# Substitutions in a minibinder against a Myroides sigma factor

The starting design is a helical minibinder of 63 residues, modelled against a Sigma-70 family RNA polymerase sigma factor from Myroides, possibly a single domain of it.

Target sequence: MNTAKDKWITTYYNLHWDVLYQYSYNILRDQTLASDVVQDVFISIWDNYDSLAIDNAKAYLITAVKNKSLYYLKKVPFNTIQLESVYHVLTEHELLTNEEESLFKEQLLQLIYNKAQEVLPKRCLEIFNLRFYSHQSYKEIASKLAISESTVENQISKALKTLKSTLPYSLDFYFLLFYLFPTSDYYQIVM

Starting design: MSERLRRLSDRYFAYAISLLRAARSAGRRERRRLEAELAEVKRRWRAAVVDPDAYDELMEEMA

Predicted starting complex, target first:
Amino acid sequence: MNTAKDKWITTYYNLHWDVLYQYSYNILRDQTLASDVVQDVFISIWDNYDSLAIDNAKAYLITAVKNKSLYYLKKVPFNTIQLESVYHVLTEHELLTNEEESLFKEQLLQLIYNKAQEVLPKRCLEIFNLRFYSHQSYKEIASKLAISESTVENQISKALKTLKSTLPYSLDFYFLLFYLFPTSDYYQIVM
Amino acid sequence: MSERLRRLSDRYFAYAISLLRAARSAGRRERRRLEAELAEVKRRWRAAVVDPDAYDELMEEMA
């Protein structure tokens, strides 16, 4: 049995478990998954110790926990609880690479699309999709549907209110919209 | 997090490593048995994270 391996694991497990768990929990917002991530990382290192070259233990462990946590986040079907988790991750810029951020942005867009299909009335949904997924201005939507711009604005406001009421972070909902749909007029949405 | 969660984690990790160590020195049939045992213990450990009754049962068994 490799004594250096056992010493390494014991030392850094005891030293970093709490920080690693909290890091994963901040991403996953699930005690079982976060605990699972930390345990899987240490078991993987134990199992592959002789083939690993670890220069900085803490940096390696943080990176491994981040990668495993993001893997679990991708595997679980998105719901409103996971939207909260992904929002938290995205607002802490140092947790994701640009490619990882782009991937989670795509997942967030799909989640919002699916929720809108589920909760918005047909006409409201049509206008919402034209605005946010077809990127049409209020004027373009009004012309296309032969309605006033005021009607388009009212339907968008209704759609956003309905979506906000179904999401757990209602105070931060408009920030999420600006993040995902940067062409929106933030003065009209925020105040 | 909690002292309970850390205590559970420490006990599970020690037990999991002992099973893995045994599996790495075992023949093919015994290795499969130990790996199946590890998978079952992991399932119970996951339940014990959030369920106090599962926690108590598992901690007694692993003692």
């Amino acid at each position: 049995m490799n004594t250096a391996k056992d010493k390494w694991i014991t030392t850094y497990y005891n030293l970093h478990w709490d920080v690693l768990y909290q890091y994963s929990y901040n991403i996953l917002r699930d005690q079982t998954l976060a605990s699972d991530v930390v345990q899987d990382v240490f078991i993987s290192i134990w199992d592959n110790y002789d083939s690993l070259a670890i220069d900085n233990a803490k940096a390696y462990l943080i990176t491994a926990v981040k990668n495993k946590s993001l893997y679990y986040l991708k595997k679980v079907p998105f719901n409103t609880i996971q939207l909260e988790s992904v929002y938290h991750v995205l607002t802490e810029h140092e947790l994701l690479t640009n490619e990882e951020e782009s991937l989670f942005k795509e997942q967030l867009l799909q989640l919002i699309y699916n929720k809108a299909q589920e909760v918005l009335p047909k006409r409201c949904l049509e206008i919402f999709n034209l605005r946010f997924y077809s990127h049409q201005s209020y004027k373009e939507i009004a012309s296309k549907l032969a309605i006033s711009e005021s009607t388009v604005e009212n339907q968008i406001s209704k759609a956003l209110k309905t979506l906000k009421s179904t999401l757990p972070y209602s105070l931060d909902f408009y920030f999420l919209l600006f993040y995902l749909f940067p062409t929106s007029d933030y003065y009209q949405i925020v105040m | 997090m909690s002292e309970r969660l850390r205590r559970l984690s420490d006990r599970y990790f020690a037990y999991a490593i002992s099973l893995l160590r045994a599996a790495r020195s075992a023949g093919r049939r015994e290795r499969r048995r130990l790996e199946a045992e590890l998978a079952e213990v992991k399932r119970r450990w996951r339940a014990a994270v959030v369920d106090p009754d599962a926690y108590d049962e598992l901690m007694e068994e692993m003692a």

The binder's first helix runs along the target's Tyr21, Trp17, Tyr13 and Trp46. Its second helix meets the target from Gln31 to Asp40. All structures and binding outcomes here are computed predictions, not measurements. Each variant is made from the baseline, the best design so far, and compared with it.

## R6T

Is R6T worth synthesizing for tighter binding?

Result: No, it is predicted to bind far worse. In the first helix, binder Arg6 lies against target Trp17 and forms a salt bridge with Asp18. Threonine is short and uncharged, and the variant has no reliable pose, so the cause remains uncertain.

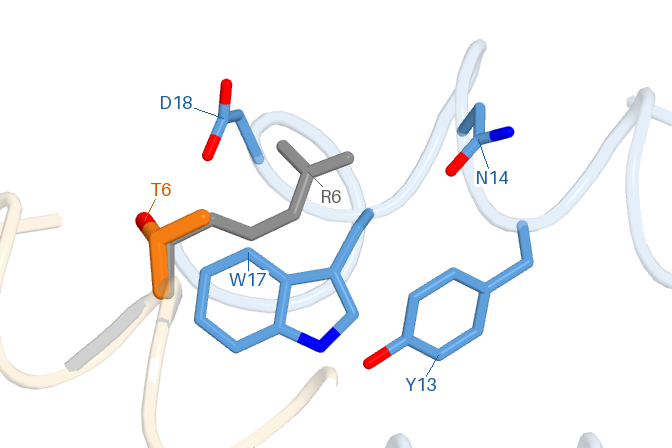
R6T overlaid on the baseline pose near target Trp17 and Asp18, with the old side chain gray, the new one orange and target residues blue. The close-ups each come from a single predicted structure, whose polar contacts are dashed; only those that persist from model to model count as bonds in the text.

## L20F/R21K

Is L20F/R21K likely to harm binding?

Result: Yes, the prediction is weaker binding. Binder Leu20 and Arg21, in the first helix, both touch target Trp46, and Arg21 pairs with Asp6. Lysine keeps the charge while phenylalanine adds bulk, but the complex cannot be modelled with confidence and neither substitution can be singled out.

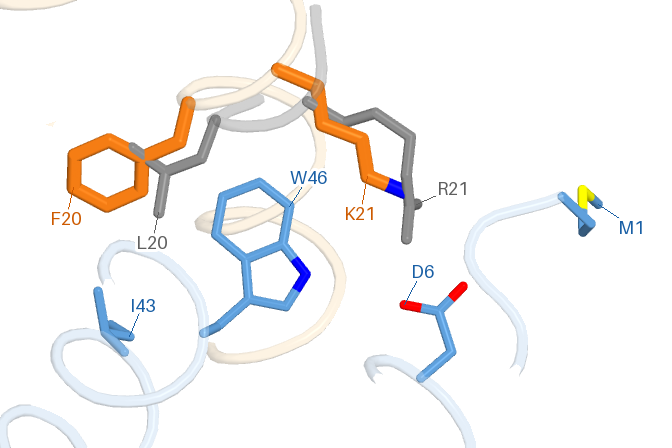
L20F/R21K beside target Asp6, Ile43 and Trp46.

## F13Y

Is F13Y worth pursuing for binding?

Result: No, it is expected to bind worse. Binder Phe13, midway along the first helix, nestles among target Ile9, Tyr13, Gln39, Phe42 and Ile43. An added hydroxyl may be hard to accommodate in this mostly nonpolar pocket, though no dependable pose confirms that.

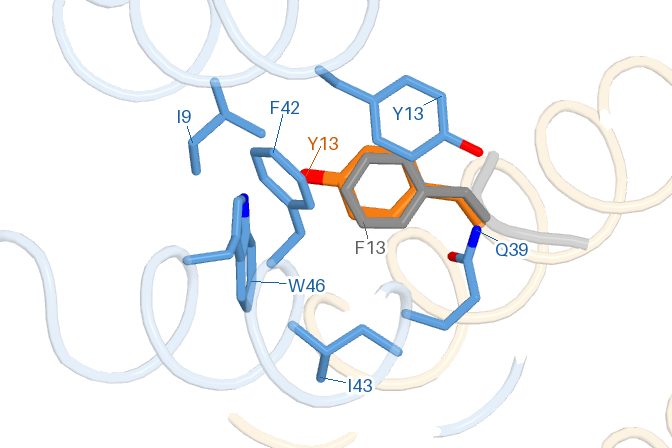
F13Y among target Ile9, Tyr13, Gln39, Phe42 and Ile43.

## R6L

What does R6L do to predicted binding?

Result: Decline, and a large one. Leucine could in principle cover target Trp17, but it cannot replace the salt bridge to Asp18. The variant's placement on the target is uncertain.

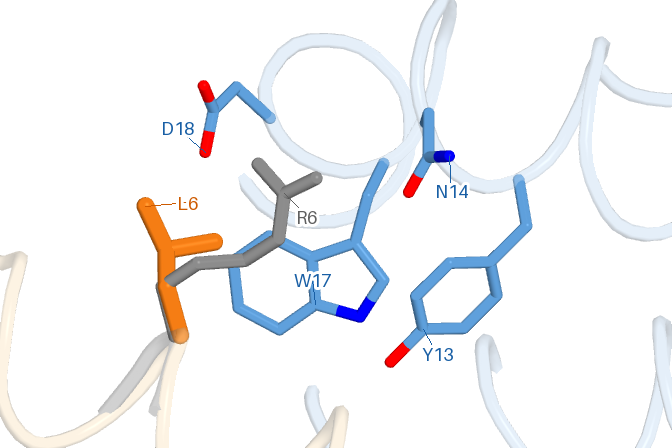
R6L overlaid on the baseline pose, near target Trp17 and Asp18.

## R6Y

Does R6Y improve binding, or is it a liability?

Result: It is a large predicted liability. Tyrosine offers a ring to target Trp17 but no charge to Asp18, and again no trustworthy pose emerges. Aromatic bulk does not appear to stand in for arginine in this baseline.

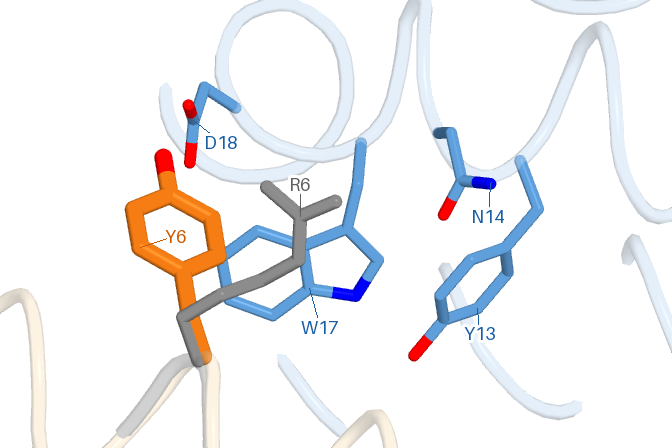
R6Y superimposed on the baseline pose, beside target Trp17 and Asp18.

## R6N/L20I

Is R6N/L20I worth making if the goal is tighter binding?

Result: No, modelled binding is far worse. Asparagine removes the charge facing target Asp18, and isoleucine puts a branch close to the backbone opposite Trp46. There is no reliable pose to inspect. The drop resembles those at binder position 6 alone, so it says little about L20I.

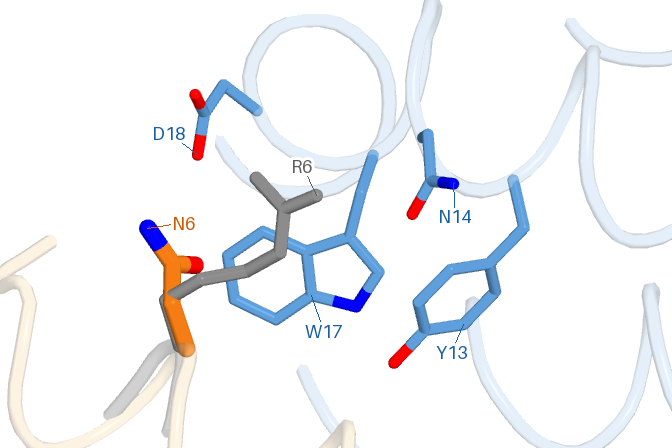
R6N overlaid on the baseline pose, near target Asn14, Trp17 and Asp18.

## M1P

Is M1P likely to harm binding?

Result: No, it is predicted to be beneficial. Met1, in the loop at the binder's N-terminus, touches only target Tyr21, whereas Pro1 also reaches Trp17 and Asp18. Proline's compact, rigid ring plausibly fits well against the aromatic side chains. This variant becomes the baseline.

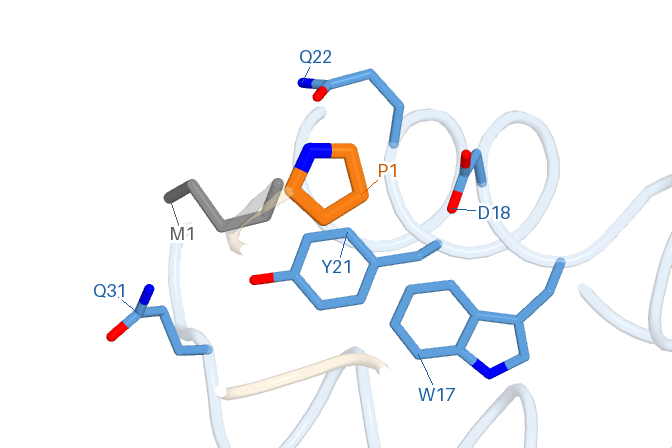
M1P beside target Trp17, Asp18 and Tyr21.

## E3P/F13L

Is E3P/F13L worth pursuing for binding?

Result: Yes, it is expected to bind far better. Binder position 3 has no lasting target contact before or after, although proline can favor the start of a helix. Leu13 keeps target Tyr13 from the broader set that Phe13 touches, and binder Pro1 loses Asp18.

These contacts do not explain the gain, and neither substitution is tested alone. Both enter the baseline.

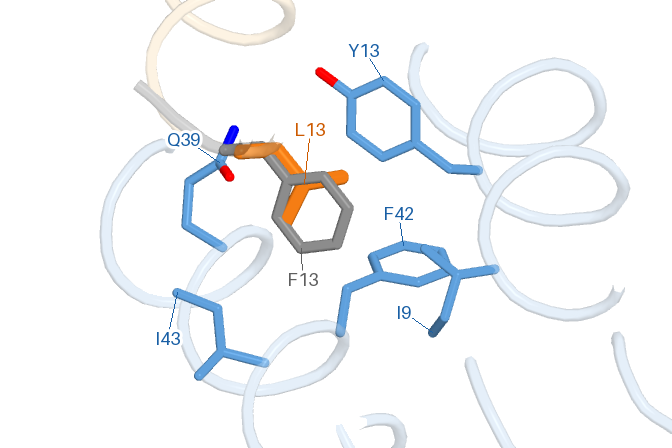
F13L among target Ile9, Tyr13, Gln39, Phe42 and Ile43.

## R6I/L13S

What is the predicted consequence of R6I/L13S?

Result: Decline, by a wide margin. In this baseline, binder Arg6 hydrogen-bonds to target Asn14 as well as meeting Trp17 and Asp18, while Leu13 rests on Tyr13. Isoleucine removes the polar group and serine removes nonpolar bulk. Either could matter, and the model yields no convincing pose.

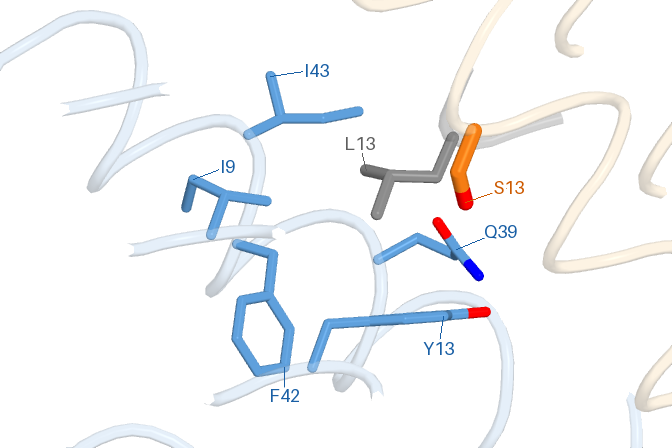
L13S overlaid on the baseline pose, near target Tyr13, Phe42 and Ile43.

## P1M/E60R

Does P1M/E60R help binding, or is it a liability?

Result: It is a predicted liability. Binder Pro1 lies against target Trp17 and Tyr21, but the restored methionine touches only Asp18. Position 60, in the binder's third helix, has no steady contact with either charge, and binder Tyr12 gains target Ile43. Losing proline is the likelier cause, given the M1P result, but E60R may contribute.

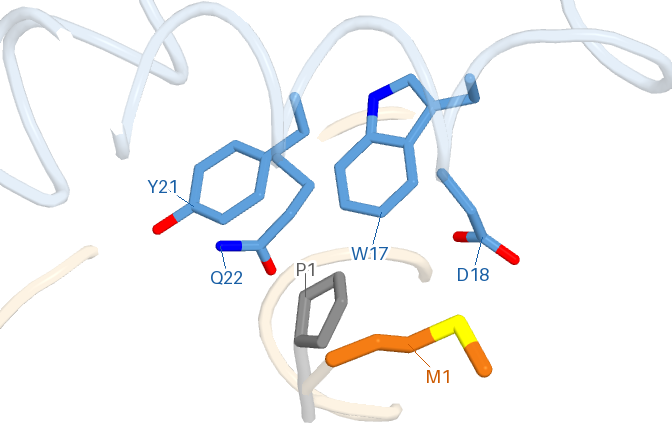
P1M beside target Trp17, Asp18 and Tyr21.

## W45Y

Is W45Y worth synthesizing for tighter binding?

Result: Yes, it is predicted to bind better. In the second helix, binder Trp45 lies over target Ser35, Asp36 and Gln39. Tyr45 gives up Asp36, keeps the others and adds a hydrogen bond to Ser35, while binder Arg6 loses its bond to Asn14. A smaller ring with a hydroxyl seems to suit this polar patch. W45Y joins the baseline.

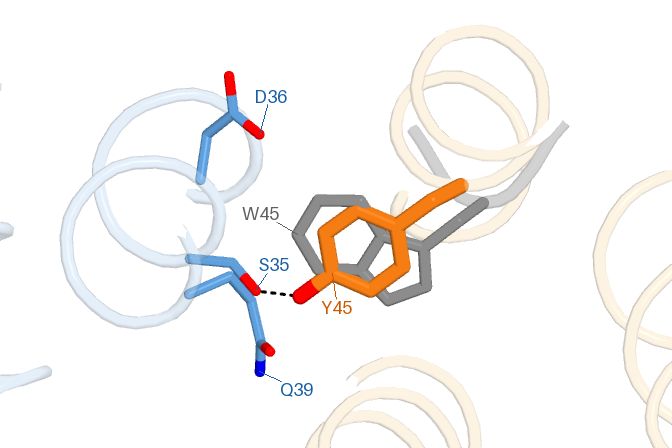
W45Y beside target Ser35, Asp36 and Gln39.

## R6V/R21K

Is R6V/R21K likely to harm binding?

Result: Yes, it is likely harmful according to the model. Binder Val6 still touches target Trp17 but has no salt bridge to Asp18. Lys21 preserves arginine's contacts with Asp6 and Trp46. Binder Ser9 loses its side-chain hydrogen bonds to target Tyr13, Trp17 and Gln39. The changes cluster near position 6, but the pair does not isolate a cause.

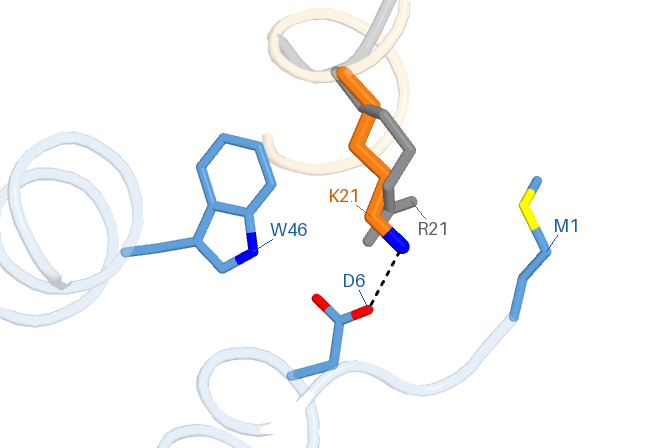
R21K beside target Asp6 and Trp46.

## R21S

Is R21S worth pursuing for binding?

Result: Not for binding, which is predicted to stay about the same. Binder Ser21 keeps contact with target Trp46 but loses the salt bridge to Asp6, and binder Leu20 picks up Asp47. That salt bridge appears dispensable. The baseline keeps Arg21.

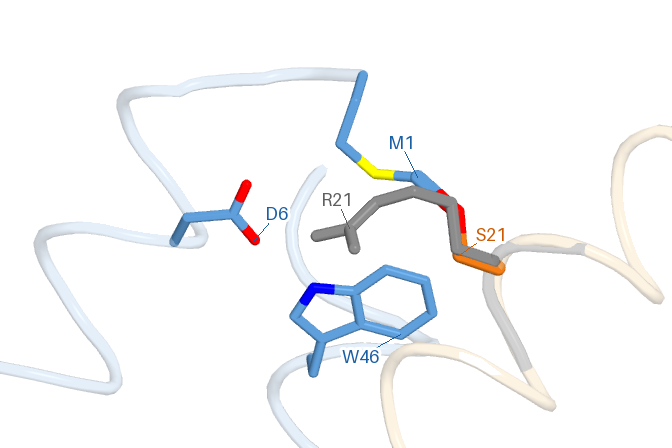
R21S near target Asp6 and Trp46.

## R21L

What effect does R21L have on predicted binding?

Result: None, or close to it. Binder Leu21 also holds target Trp46 without the Asp6 bridge. Binder Leu5 gains target Ser35, and Leu20 gains Asp47. Ser9 loses the same hydrogen bonds as in R6V/R21K, so their loss alone is unlikely to explain that earlier decline. The baseline stands.

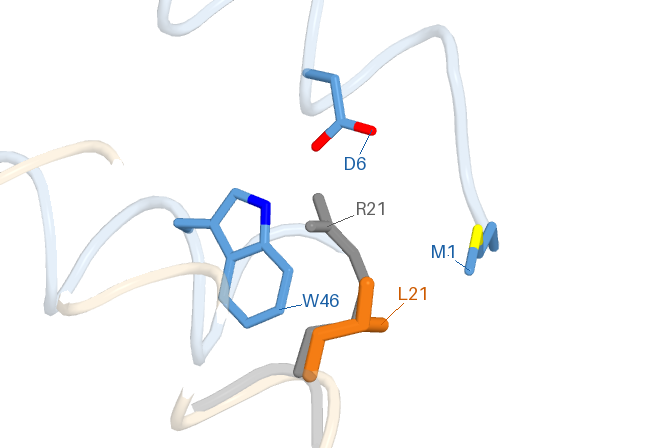
R21L next to target Asp6 and Trp46.

## S9L/I17H

Does S9L/I17H improve binding, or is it a liability?

Result: It is a severe liability in the prediction. In the first helix, binder Ser9 hydrogen-bonds to target Tyr13, Trp17 and Gln39, while Ile17 leans on Trp46. Leucine may crowd serine's small polar site, and histidine makes a nonpolar contact more polar. With the pose uncertain and both changed together, neither explanation is established.

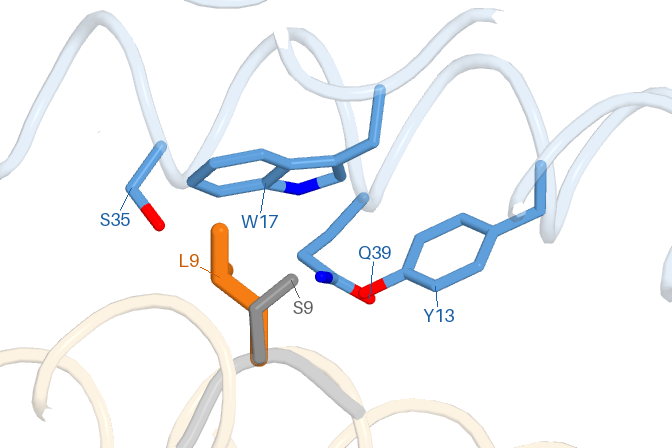
S9L overlaid on the baseline pose, among target Tyr13, Trp17, Ser35 and Gln39.

## R6K

Is R6K worth making for tighter binding?

Result: Probably not, as modelled binding looks about unchanged. Binder Lys6 stays against target Trp17 but forms no salt bridge with Asp18, despite its positive charge. This baseline seems able to do without that pairing, and Arg6 is retained.

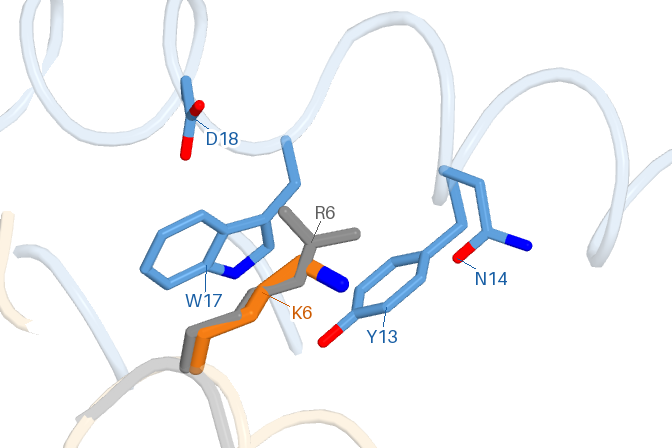
R6K beside target Trp17 and Asp18.

## R6T

Is R6T likely to harm binding in the current baseline?

Result: No, it is predicted to be roughly neutral. Binder Thr6 replaces arginine's packing and salt bridge with a hydrogen bond to target Trp17. Binder Pro1 gains target Asp18 and Leu20 gains Asp47. Meanwhile, Ser9 loses its backbone bond to Tyr13 and its bond to Trp17, and Leu13 loses a contact it has in this baseline with Ile43.

The same substitution is predicted to be very damaging in the starting design. The intervening changes may make the complex less dependent on Arg6, a reminder that an outcome belongs to its background. The baseline stays as it is.

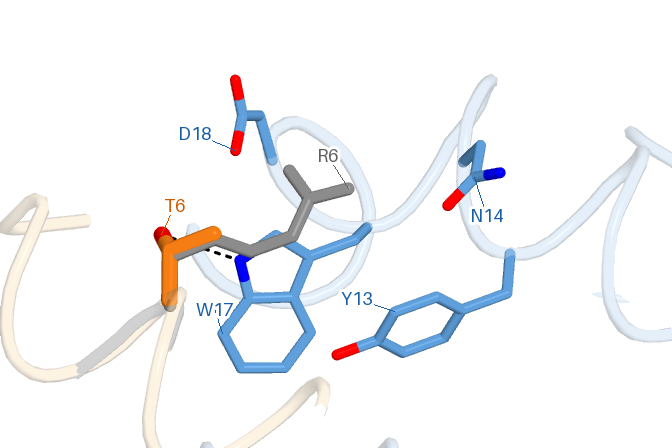
R6T beside target Tyr13, Asn14, Trp17 and Asp18.

## The final design

The best design overall carries M1P/E3P/F13L/W45Y. It is predicted to bind far better than the start, and its interface is modelled with confidence.

Final design: PSPRLRRLSDRYLAYAISLLRAARSAGRRERRRLEAELAEVKRRYRAAVVDPDAYDELMEEMA

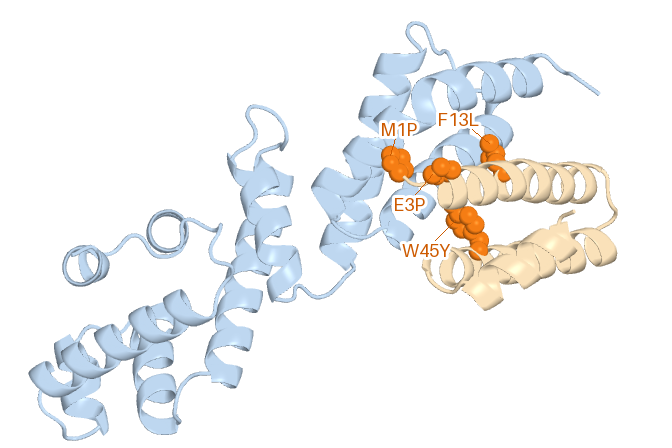
The whole final complex, with the target pale blue, the binder pale orange and side chains that differ from the start as orange spheres.

## What this target wants from a binder

The predictions favor compact nonpolar side chains along the target's aromatic surface. Binder Pro1 and Leu5 cover target Trp17 and Tyr21, Leu13 meets Tyr13 and Ile43, and Ile17 and Leu20 rest on Trp46. Proline is preferred to methionine at position 1, while Pro3 and Leu13 are supported only as a pair.

Among polar contacts, the models favor tyrosine at binder position 45, bonded to target Ser35. They also retain small, polar Ser9 between target Tyr13, Trp17 and Gln39. Binder Asp10 bonds to target Tyr13, and Arg24, Lys42 and Arg46 pair with the acidic Asp47, Asp40 and Asp36, though these positions are untested.

Arginine is the safest predicted choice at binder position 6, with lysine and threonine tolerated in the final background. Position 21 accepts serine or leucine and seems not to need a charge. The predictions argue against tyrosine at position 13, and every variant with leucine, isoleucine, valine, tyrosine or asparagine at position 6 fares worse. L13S, S9L, I17H, L20F, L20I and R21K also call for caution, though each appears only alongside another substitution.